The target was a HigA2-like helix-turn-helix domain-containing protein from Alteromonadales.

Target sequence: MGVRKIDIYKDAIIYEEKLKIDLMKFINSVCKERELSQKEIGEILKVKQPRVSDLQKLKSVHFSITILHRMSYVLGYREKKSERGLNLVKI

Starting binder sequence: MSIEEILEEIRGKLNPDSEPYRRFMEIISRLNSRDFEGSGAIVLVKHRLSNLLTYLQETKPEDITDDILLDLIDDIMSALRIAEAELQ

Structure prediction before any mutation:
């Protein structure tokens, strides 16, 4: 079980980093569809301009998965659990 | 870098009068309190420590905020709790 336990965490790290990028791309696509300026994005998400820039540049190491989920909720989306994982659905 | 080296680099970059520093010092204390070699989750702890260090290295000092630091530090703490639970 020891070797298997380490492999699970290594796999979780890979999945988490991919999920962060996918969430950031989703958030960016919603903002683009709504034609939001960087200023408007900052006002909606309650973050300063450098944070909006990090989001748009996909600087995933600057974000936890938790804060990205909160940002999606502010935009009116929530995750939905399915057999293959979590999906975001419009509230 | 070793976990010990990452911890020292982060500590040296945090404001010692700040809440992020106080919470980070708790992480150092708990990591030093026992041997984590038997925990698989220690790799997750190291990964999240590396993320915090990268944020500190890549971000201009005027753009670093306590809210972001606390978010990343909470992420590390959650991984540490998992590692501690594996050793019980």
């Amino acid at each position: 079980m020891g070797v298997r336990k380490i492999d699970i965490y290594k796999d979780a790290i890979i999945y988490e980093e991919k999920l962060k990028i996918d969430l950031m791309k989703f958030i960016n696509s919603v903002c683009k569809e709504r034609e939001l300026s960087q200023k408007e994005i900052g006002e909606i998400l309650k973050v300063k301009q450098p944070r909006v820039s990090d989001l748009q540049k996909l600087k995933s190491v600057h974000f936890s998965i938790t804060i990205l989920h909160r940002m999606s909720y502010v935009l009116g989306y929530r995750e939905k659990k399915s057999e293959r994982g979590l999906n975001l659905v419009k509230i | 870098m070793s976990i010990e080296e990452i911890l020292e680099e982060i500590r040296g970059k945090l404001n010692p009068d700040s809440e992020p520093y106080r919470r980070f010092m708790e992480i150092i204390s708990r990591l030093n309190s026992r041997d984590f070699e038997g925990s698989g989750a220690i790799v997750l702890v190291k990964h999240r420590l590396s993320n915090l260090l990268t944020y500190l290295q890549e971000t201009k000092p005027e753009d670093i905020t306590d809210d972001i630091l606390l978010d990343l530090i909470d992420d590390i703490m959650s991984a540490l709790r998992i590692a501690e639970a594996e050793l019980q």

All structures and effects described here came from computational prediction and may not reflect real binding.

## Step 1: Ala41Leu + Asp71Glu

The binder variant Ala41Leu + Asp71Glu was examined, and predicted binding fell far below the starting design, which remained the incumbent. Leu41, in helix 3, still met target Tyr9, but binder Leu44 and Ile82 lost that ring, and Leu44 also lost target Ile13. In helix 4, the longer Glu71 kept target Ile67 but dropped the hydrogen bond to target Ser64. Crowding at 41 or excess length at 71 could have been responsible.

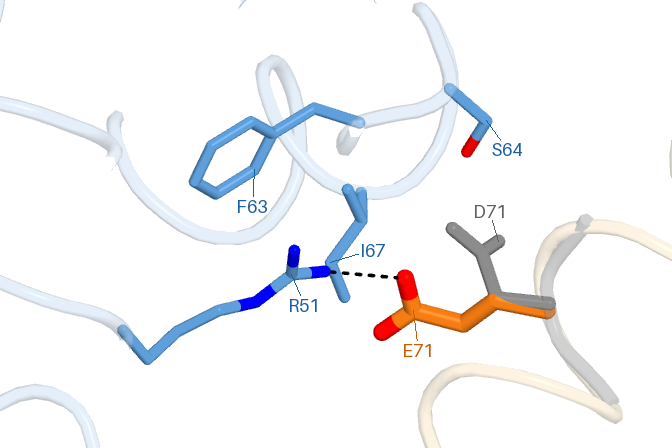
Asp71Glu near target Arg51, Phe63, Ser64 and Ile67, with the old side chain gray, the new one orange and target residues blue. Dashes in these pictures mark polar contacts in a single prediction; a bond that most other predictions lack is treated as absent in the text.

## Step 2: Gly38Lys + Leu44Met

The binder was altered by Gly38Lys + Leu44Met, and its predicted grip tightened. In helix 3, Leu44 had lain against target Tyr9 and Ile13, whereas Met44 lay against Ala12 and Ile13. Flexible, unbranched methionine may have fitted this nonpolar patch better, although loop residue 38, which had no steady target contact, could also have contributed. Both mutations were carried forward.

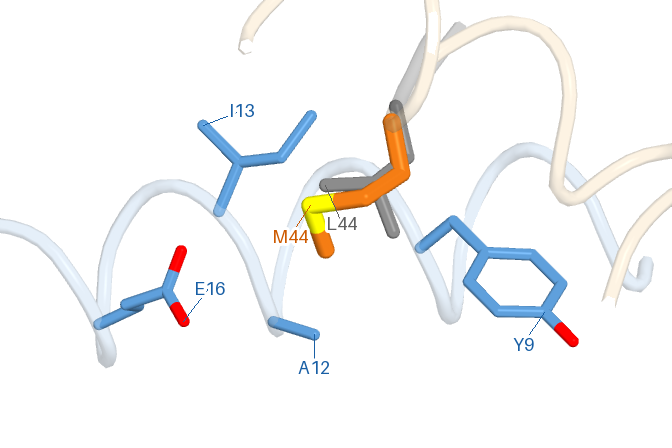
Leu44Met near target Tyr9, Ala12, Ile13 and Glu16.

## Step 3: Asp63Leu + Glu86Leu

Asp63Leu + Glu86Leu yielded a much looser binder in the model. Loop residue 63 lost its contact with target Pro50. In helix 4, Leu86 still touched target Tyr9 but could not hydrogen-bond to it as glutamate had, and binder Ile82 lost the ring too. The added hydrophobicity apparently did not repay these losses.

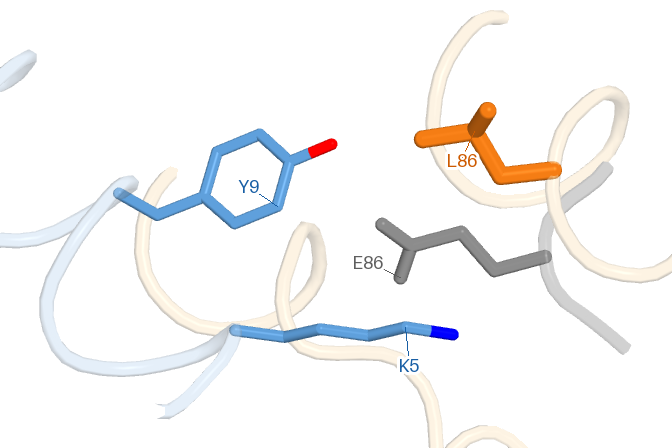
Glu86Leu near target Lys5 and Tyr9.

## Step 4: Arg48Gln + Asp75Leu

For Arg48Gln + Asp75Leu, the computed result was a large loss, with no reliable placement on the target. Arg48, in helix 3, had formed a salt bridge with target Glu16, which neutral glutamine could not reproduce. Asp75, in helix 4, had rested against target Ser64, a polar neighbor that leucine may have suited poorly.

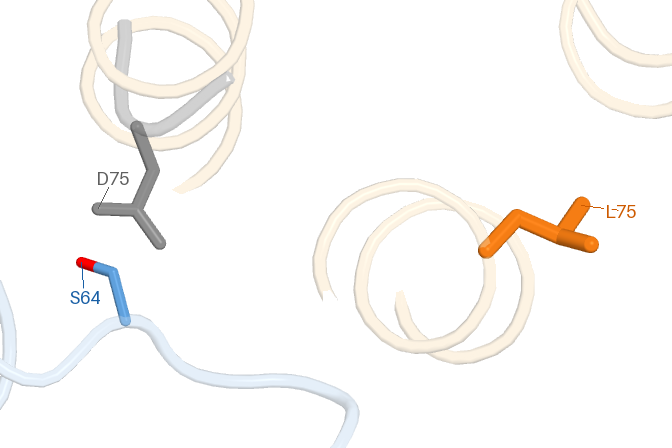
Asp75Leu near target Ser64, with the variant laid onto the earlier design's pose.

## Step 5: Thr54Ile + Ile82Met

With Thr54Ile + Ile82Met, the expected grip stayed about as it was, and the incumbent was retained. Ile54, in helix 3, took over threonine's contact with target Val61, while Met82, in helix 4, stayed against target Tyr9. Both sites seemed to need nonpolar contact more than one exact shape.

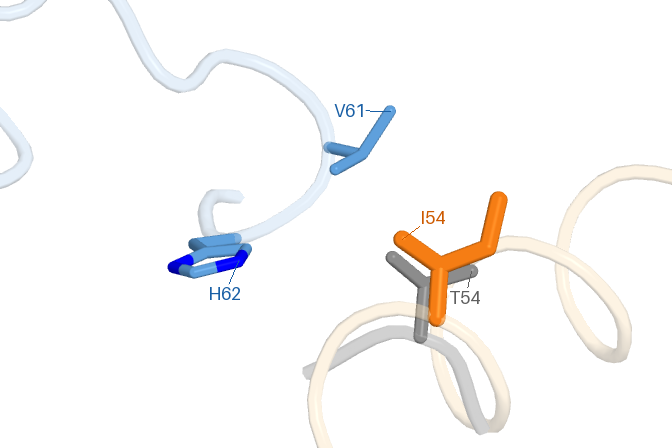
Thr54Ile near target Val61 and His62.

## Step 6: Ala41Trp + Glu62Asp + Asp75His

Ala41Trp + Glu62Asp + Asp75His gave a binder predicted to be far weaker. Trp41 still met target Tyr9, His75 still met target Ser64, and loop residue 62 remained without a steady contact. Binder Asn51 gained a hydrogen bond to target Glu17, but Ile82 and Glu86 both lost their packing against Tyr9. As in step 1, a larger residue at 41 may have pushed other partners off the ring.

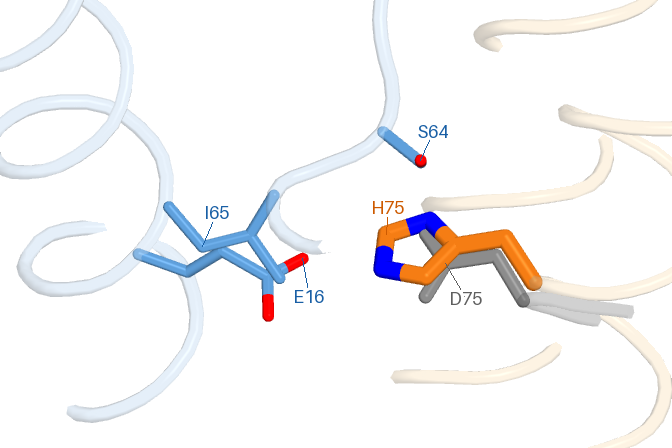
Asp75His near target Glu16, Ser64 and Ile65.

## Step 7: Met25Glu + Leu56Met

Met25Glu + Leu56Met was examined next, and the prediction was a gain over the incumbent. Neither position 25, in helix 2, nor 56, in helix 3, touched the target steadily before or after. Binder Asn51 acquired a hydrogen bond to target Glu17, but that bond had also appeared in step 6, so the contacts did not fully explain the gain. Both mutations were kept.

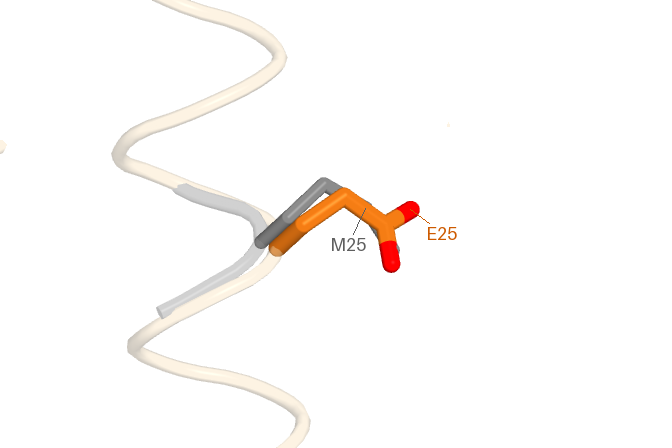
Met25Glu, with no target residue close enough to be drawn.

## Step 8: Ile68Val + Leu72Pro

Helix 4 was altered by Ile68Val + Leu72Pro, and the modelled grip loosened. Val68 preserved the contact with target Arg51, but Pro72 lost leucine's contact with target Phe63. Binder Asp75 traded its contact with target Ser64 for a hydrogen bond to Thr66. Proline lacks the backbone NH that a helix needs, so local distortion was a plausible cause.

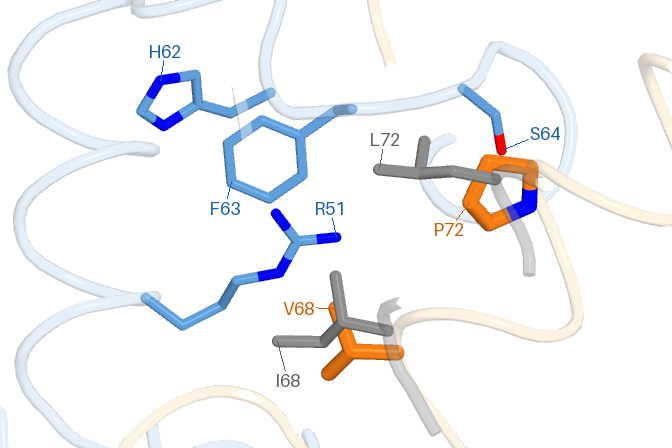
Leu72Pro and Ile68Val near target Arg51, His62, Phe63 and Ser64.

## Step 9: Glu9Lys + Glu25Met + Tyr55Phe

Glu9Lys + Glu25Met + Tyr55Phe produced a binder computed to be roughly equivalent to the incumbent, which stayed. Phe55, in helix 3, lay against target His62 as tyrosine had, suggesting that the hydroxyl was dispensable. Binder positions 9 and 25 made no steady target contact, and Asp75 sat near the like-charged target Glu16. Parity with Met25 restored hinted that Leu56Met had mattered more in step 7, without isolating it.

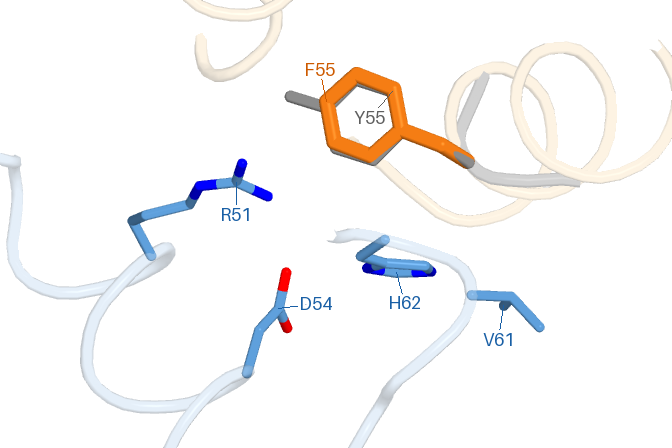
Tyr55Phe near target Arg51, Asp54, Val61 and His62.

## Step 10: Asn51Phe + Glu86Asp

For Asn51Phe + Glu86Asp, the prediction was a severe loss and an uncertain binding position. Binder Asn51, in helix 3, had hydrogen-bonded to target Glu17 while touching Val61, and phenylalanine replaced it with bulk and no side-chain donor. Asp86 kept its charge but may have been too short to bond with target Tyr9.

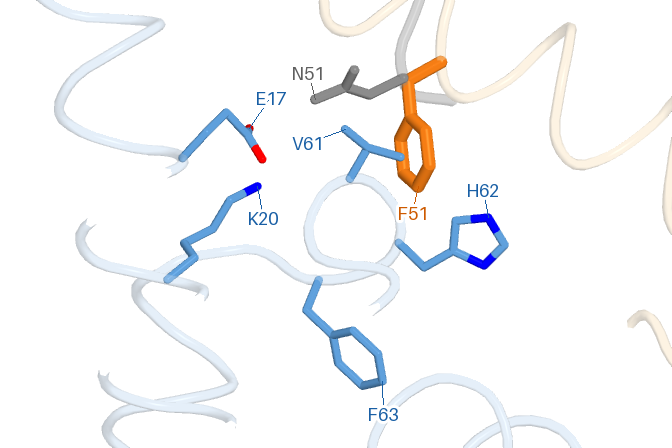
Asn51Phe near target Glu17, Lys20, Val61, His62 and Phe63.

## Step 11: Gly40Pro + Gln57Lys

Gly40Pro + Gln57Lys left the predicted grip essentially unchanged, and neither mutation was kept. Gly40 had only grazed target Lys5, Ile6 and Tyr9, whereas Pro40 made fuller contact with all three, to no evident benefit. Proline was probably tolerated because this site lay at the start of helix 3. Position 57 had no steady target contact, and binder Asp75 again approached target Glu16.

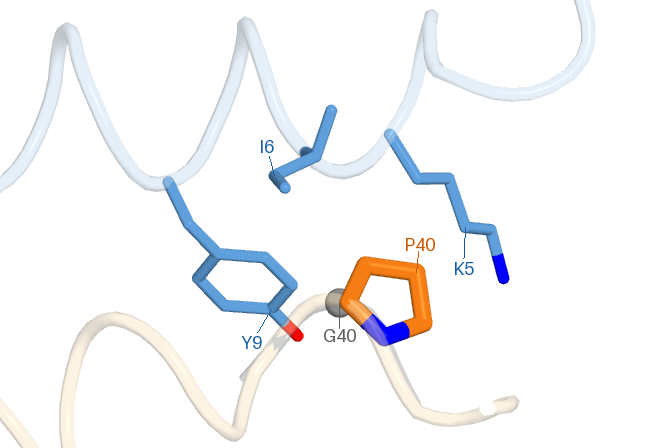
Gly40Pro near target Lys5, Ile6 and Tyr9.

## Step 12: Asp63Glu + Asp71Val

Asp63Glu + Asp71Val yielded a far weaker predicted binder that the model could not place with confidence. In the incumbent, Asp71 touched target Ile67 and formed a salt bridge with target Arg70, which valine could not make. That seemed the more drastic change, but lengthening binder residue 63 beside target Pro50 may also have hurt.

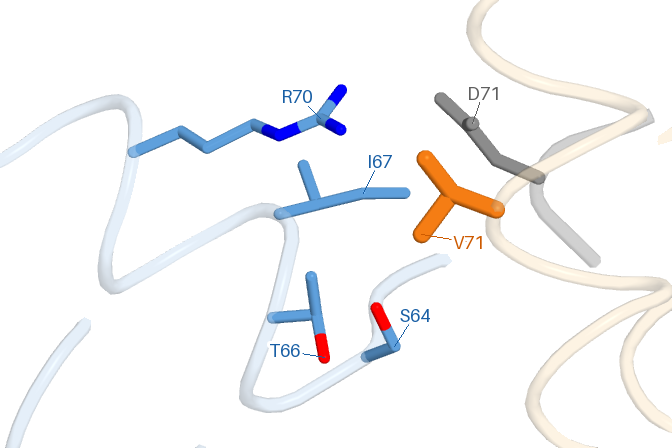
Asp71Val near target Ser64, Thr66, Ile67 and Arg70.

## Step 13: Lys13Arg + Tyr55Met + Ile76Ala

Lys13Arg + Tyr55Met + Ile76Ala came out ahead of the incumbent in predicted binding, and all three were carried forward. Met55 maintained the contact with target His62, while binder positions 13, in helix 1, and 76, in helix 4, had no steady target partner. Binder Asp71 switched its salt bridge from target Arg70 to Arg51 and gained hydrogen bonds to the side chain and backbone of target Ser64. Less bulk at 55 or 76 may have let helix 4 settle into this arrangement.

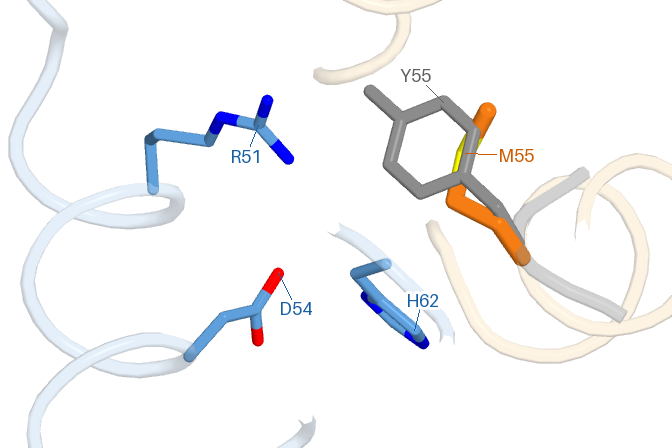
Tyr55Met near target Arg51, Asp54 and His62.

## Step 14: Arg48Leu + Glu86Thr

The binder was altered by Arg48Leu + Glu86Thr, and its expected grip weakened. Leu48 only brushed target Glu16, with the salt bridge gone. The short Thr86 lost the hydrogen bond to target Tyr9 and scarcely reached it, and binder Ile82 lost the ring as well. Two polar anchors went together, so their costs could not be separated.

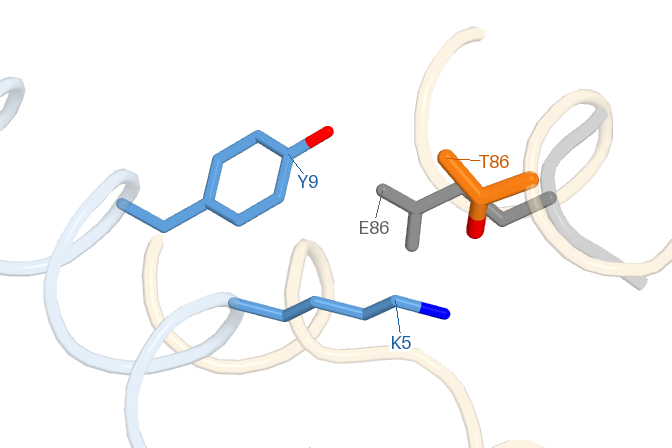
Glu86Thr near target Lys5 and Tyr9.

## Step 15: Gly40Phe + Glu58Pro

Gly40Phe + Glu58Pro gave a much poorer binder in the prediction, with no dependable docked arrangement. Phenylalanine may have been too large for the space beside target Lys5, Ile6 and Tyr9, where glycine and proline had fitted. Pro58 removed the side chain that had hydrogen-bonded to target His62 and could also have disturbed helix 3.

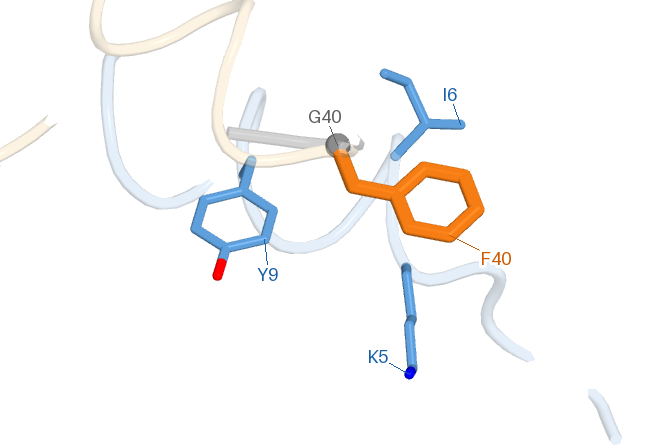
Gly40Phe near target Lys5, Ile6 and Tyr9.

## Step 16: Arg13Lys + Lys46His + Gln57Lys

For Arg13Lys + Lys46His + Gln57Lys, the computed result was near parity, and the incumbent stood. None of these positions contacted the target steadily, although binder Val43 picked up target Ile6. The reversal at 13 suggested that arginine had not been central to the gain in step 13.

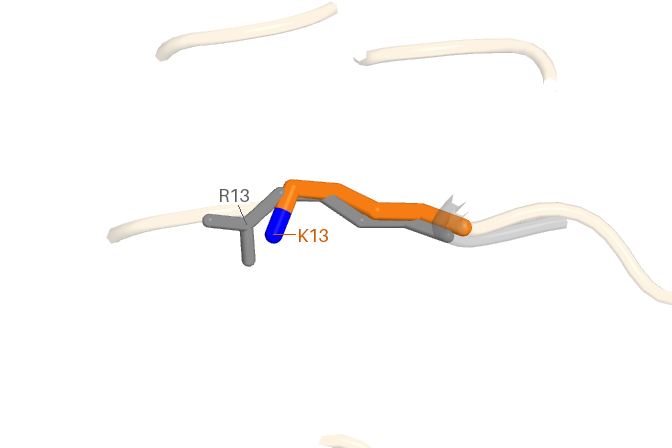
Arg13Lys, with no target residue close enough to be drawn.

## Step 17: Gly40Gln + Asp71His + Asp75Arg

With Gly40Gln + Asp71His + Asp75Arg, the modelled grip loosened sharply and the complex became uncertain. Losing Asp71 removed the carboxylate that had engaged target Arg51 and Ser64. Arg75 might have relieved the repulsion from target Glu16, but any such benefit was hidden, and Gln40 added bulk near target Tyr9.

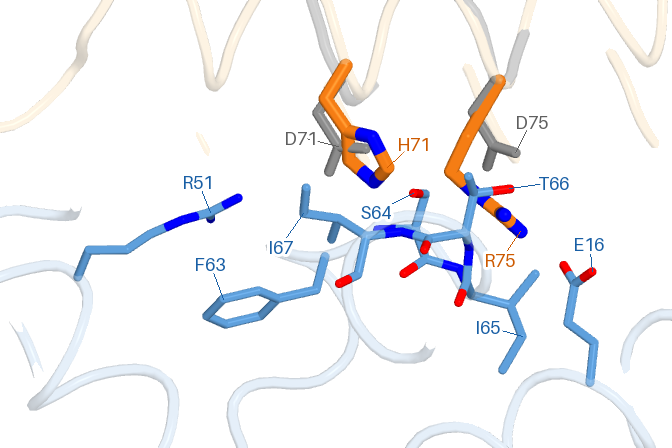
Asp71His and Asp75Arg near target Glu16, Arg51 and Phe63 through Ile67, with the variant laid onto the earlier design's pose.

## Step 18: Ala41Gly + Val43Ile + Glu58Met

Ala41Gly + Val43Ile + Glu58Met made the binder far weaker in the model, which found no convincing fit. Gly41 removed the methyl group that had met target Tyr9 and may have destabilized helix 3. Ile43 enlarged a residue already against target Tyr9 and Ile13, and Met58 gave up glutamate's hydrogen bond to target His62. Any of the three could have contributed.

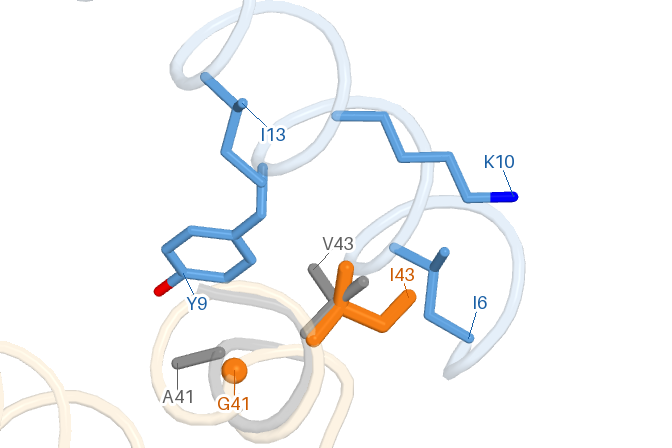
Val43Ile and Ala41Gly near target Ile6, Tyr9, Lys10 and Ile13, with the variant laid onto the earlier design's pose.

## Step 19: Asn51Asp + Ile68Tyr

Asn51Asp + Ile68Tyr brought a large predicted loss, leaving the binder's position unresolved. Asp51 replaced a hydrogen-bond donor with a negative charge beside target Glu17, probably turning attraction into repulsion. Tyr68 may also have crowded target Arg51, which both isoleucine and valine had touched.

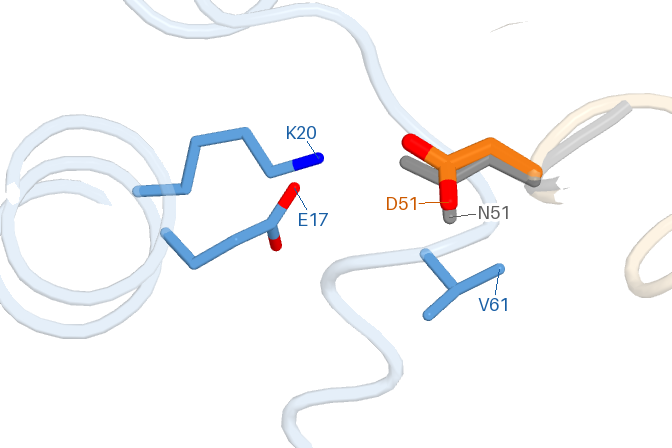
Asn51Asp near target Glu17, Lys20 and Val61, with the variant laid onto the earlier design's pose.

## The final design and what the target wanted

The best design was the incumbent from step 13, carrying Lys13Arg + Met25Glu + Gly38Lys + Leu44Met + Tyr55Met + Leu56Met + Ile76Ala. It was predicted to bind far better than the start, through a confidently modelled interface.

Final binder sequence: MSIEEILEEIRGRLNPDSEPYRRFEEIISRLNSRDFEKSGAIVMVKHRLSNLLTMMQETKPEDITDDILLDLIDDAMSALRIAEAELQ

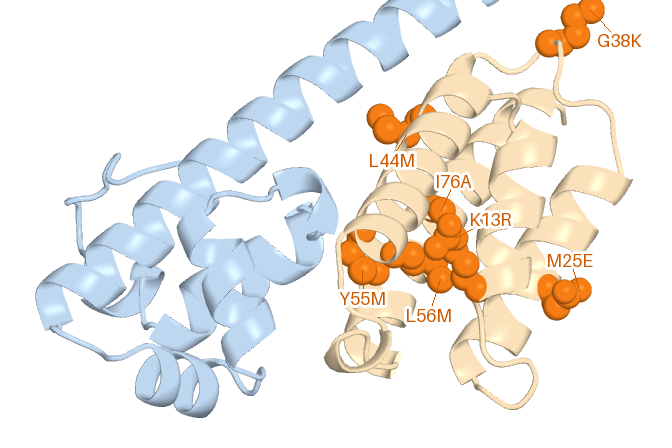
The final complex, with the target pale blue, the binder pale orange and side chains that differ from the start shown as orange spheres.

Binder helices 3 and 4 carried the interface. Because mutations always came in groups, the preferences at single positions remained inferences.

Around target Tyr9, Ala12 and Ile13, the predictions favored a close nonpolar fit: small Ala41, Val43, flexible Met44, and isoleucine or methionine at 82, with Glu86 long enough to hydrogen-bond to the tyrosine. Every variant seen to lose the contact between binder residue 82 and that ring fared worse.

Along target Glu16 and Glu17, they favored a positive charge at binder position 48 and hydrogen-bond donors at 47 and 51, supplied by arginine, histidine and asparagine. At target Val61 and His62, threonine or isoleucine served at binder position 54, and methionine at 55 with Glu58 as a polar partner. In helix 4, they favored the short, acidic Asp71 for target Arg51 and Ser64, flanked by aliphatic Ile68 and Leu72. Binder Asp63, against target Pro50, and Asp75, despite its proximity to target Glu16, were never replaced in a variant that held up.

The predictions argued against large residues at binder positions 40 and 41, bulk or negative charge at 51, proline at 58 or 72, and giving up the polar anchors at 48, 58, 71 and 86. The modelled gains came with those anchors intact, methionine introduced at 44 and 55, and accompanying changes away from the interface.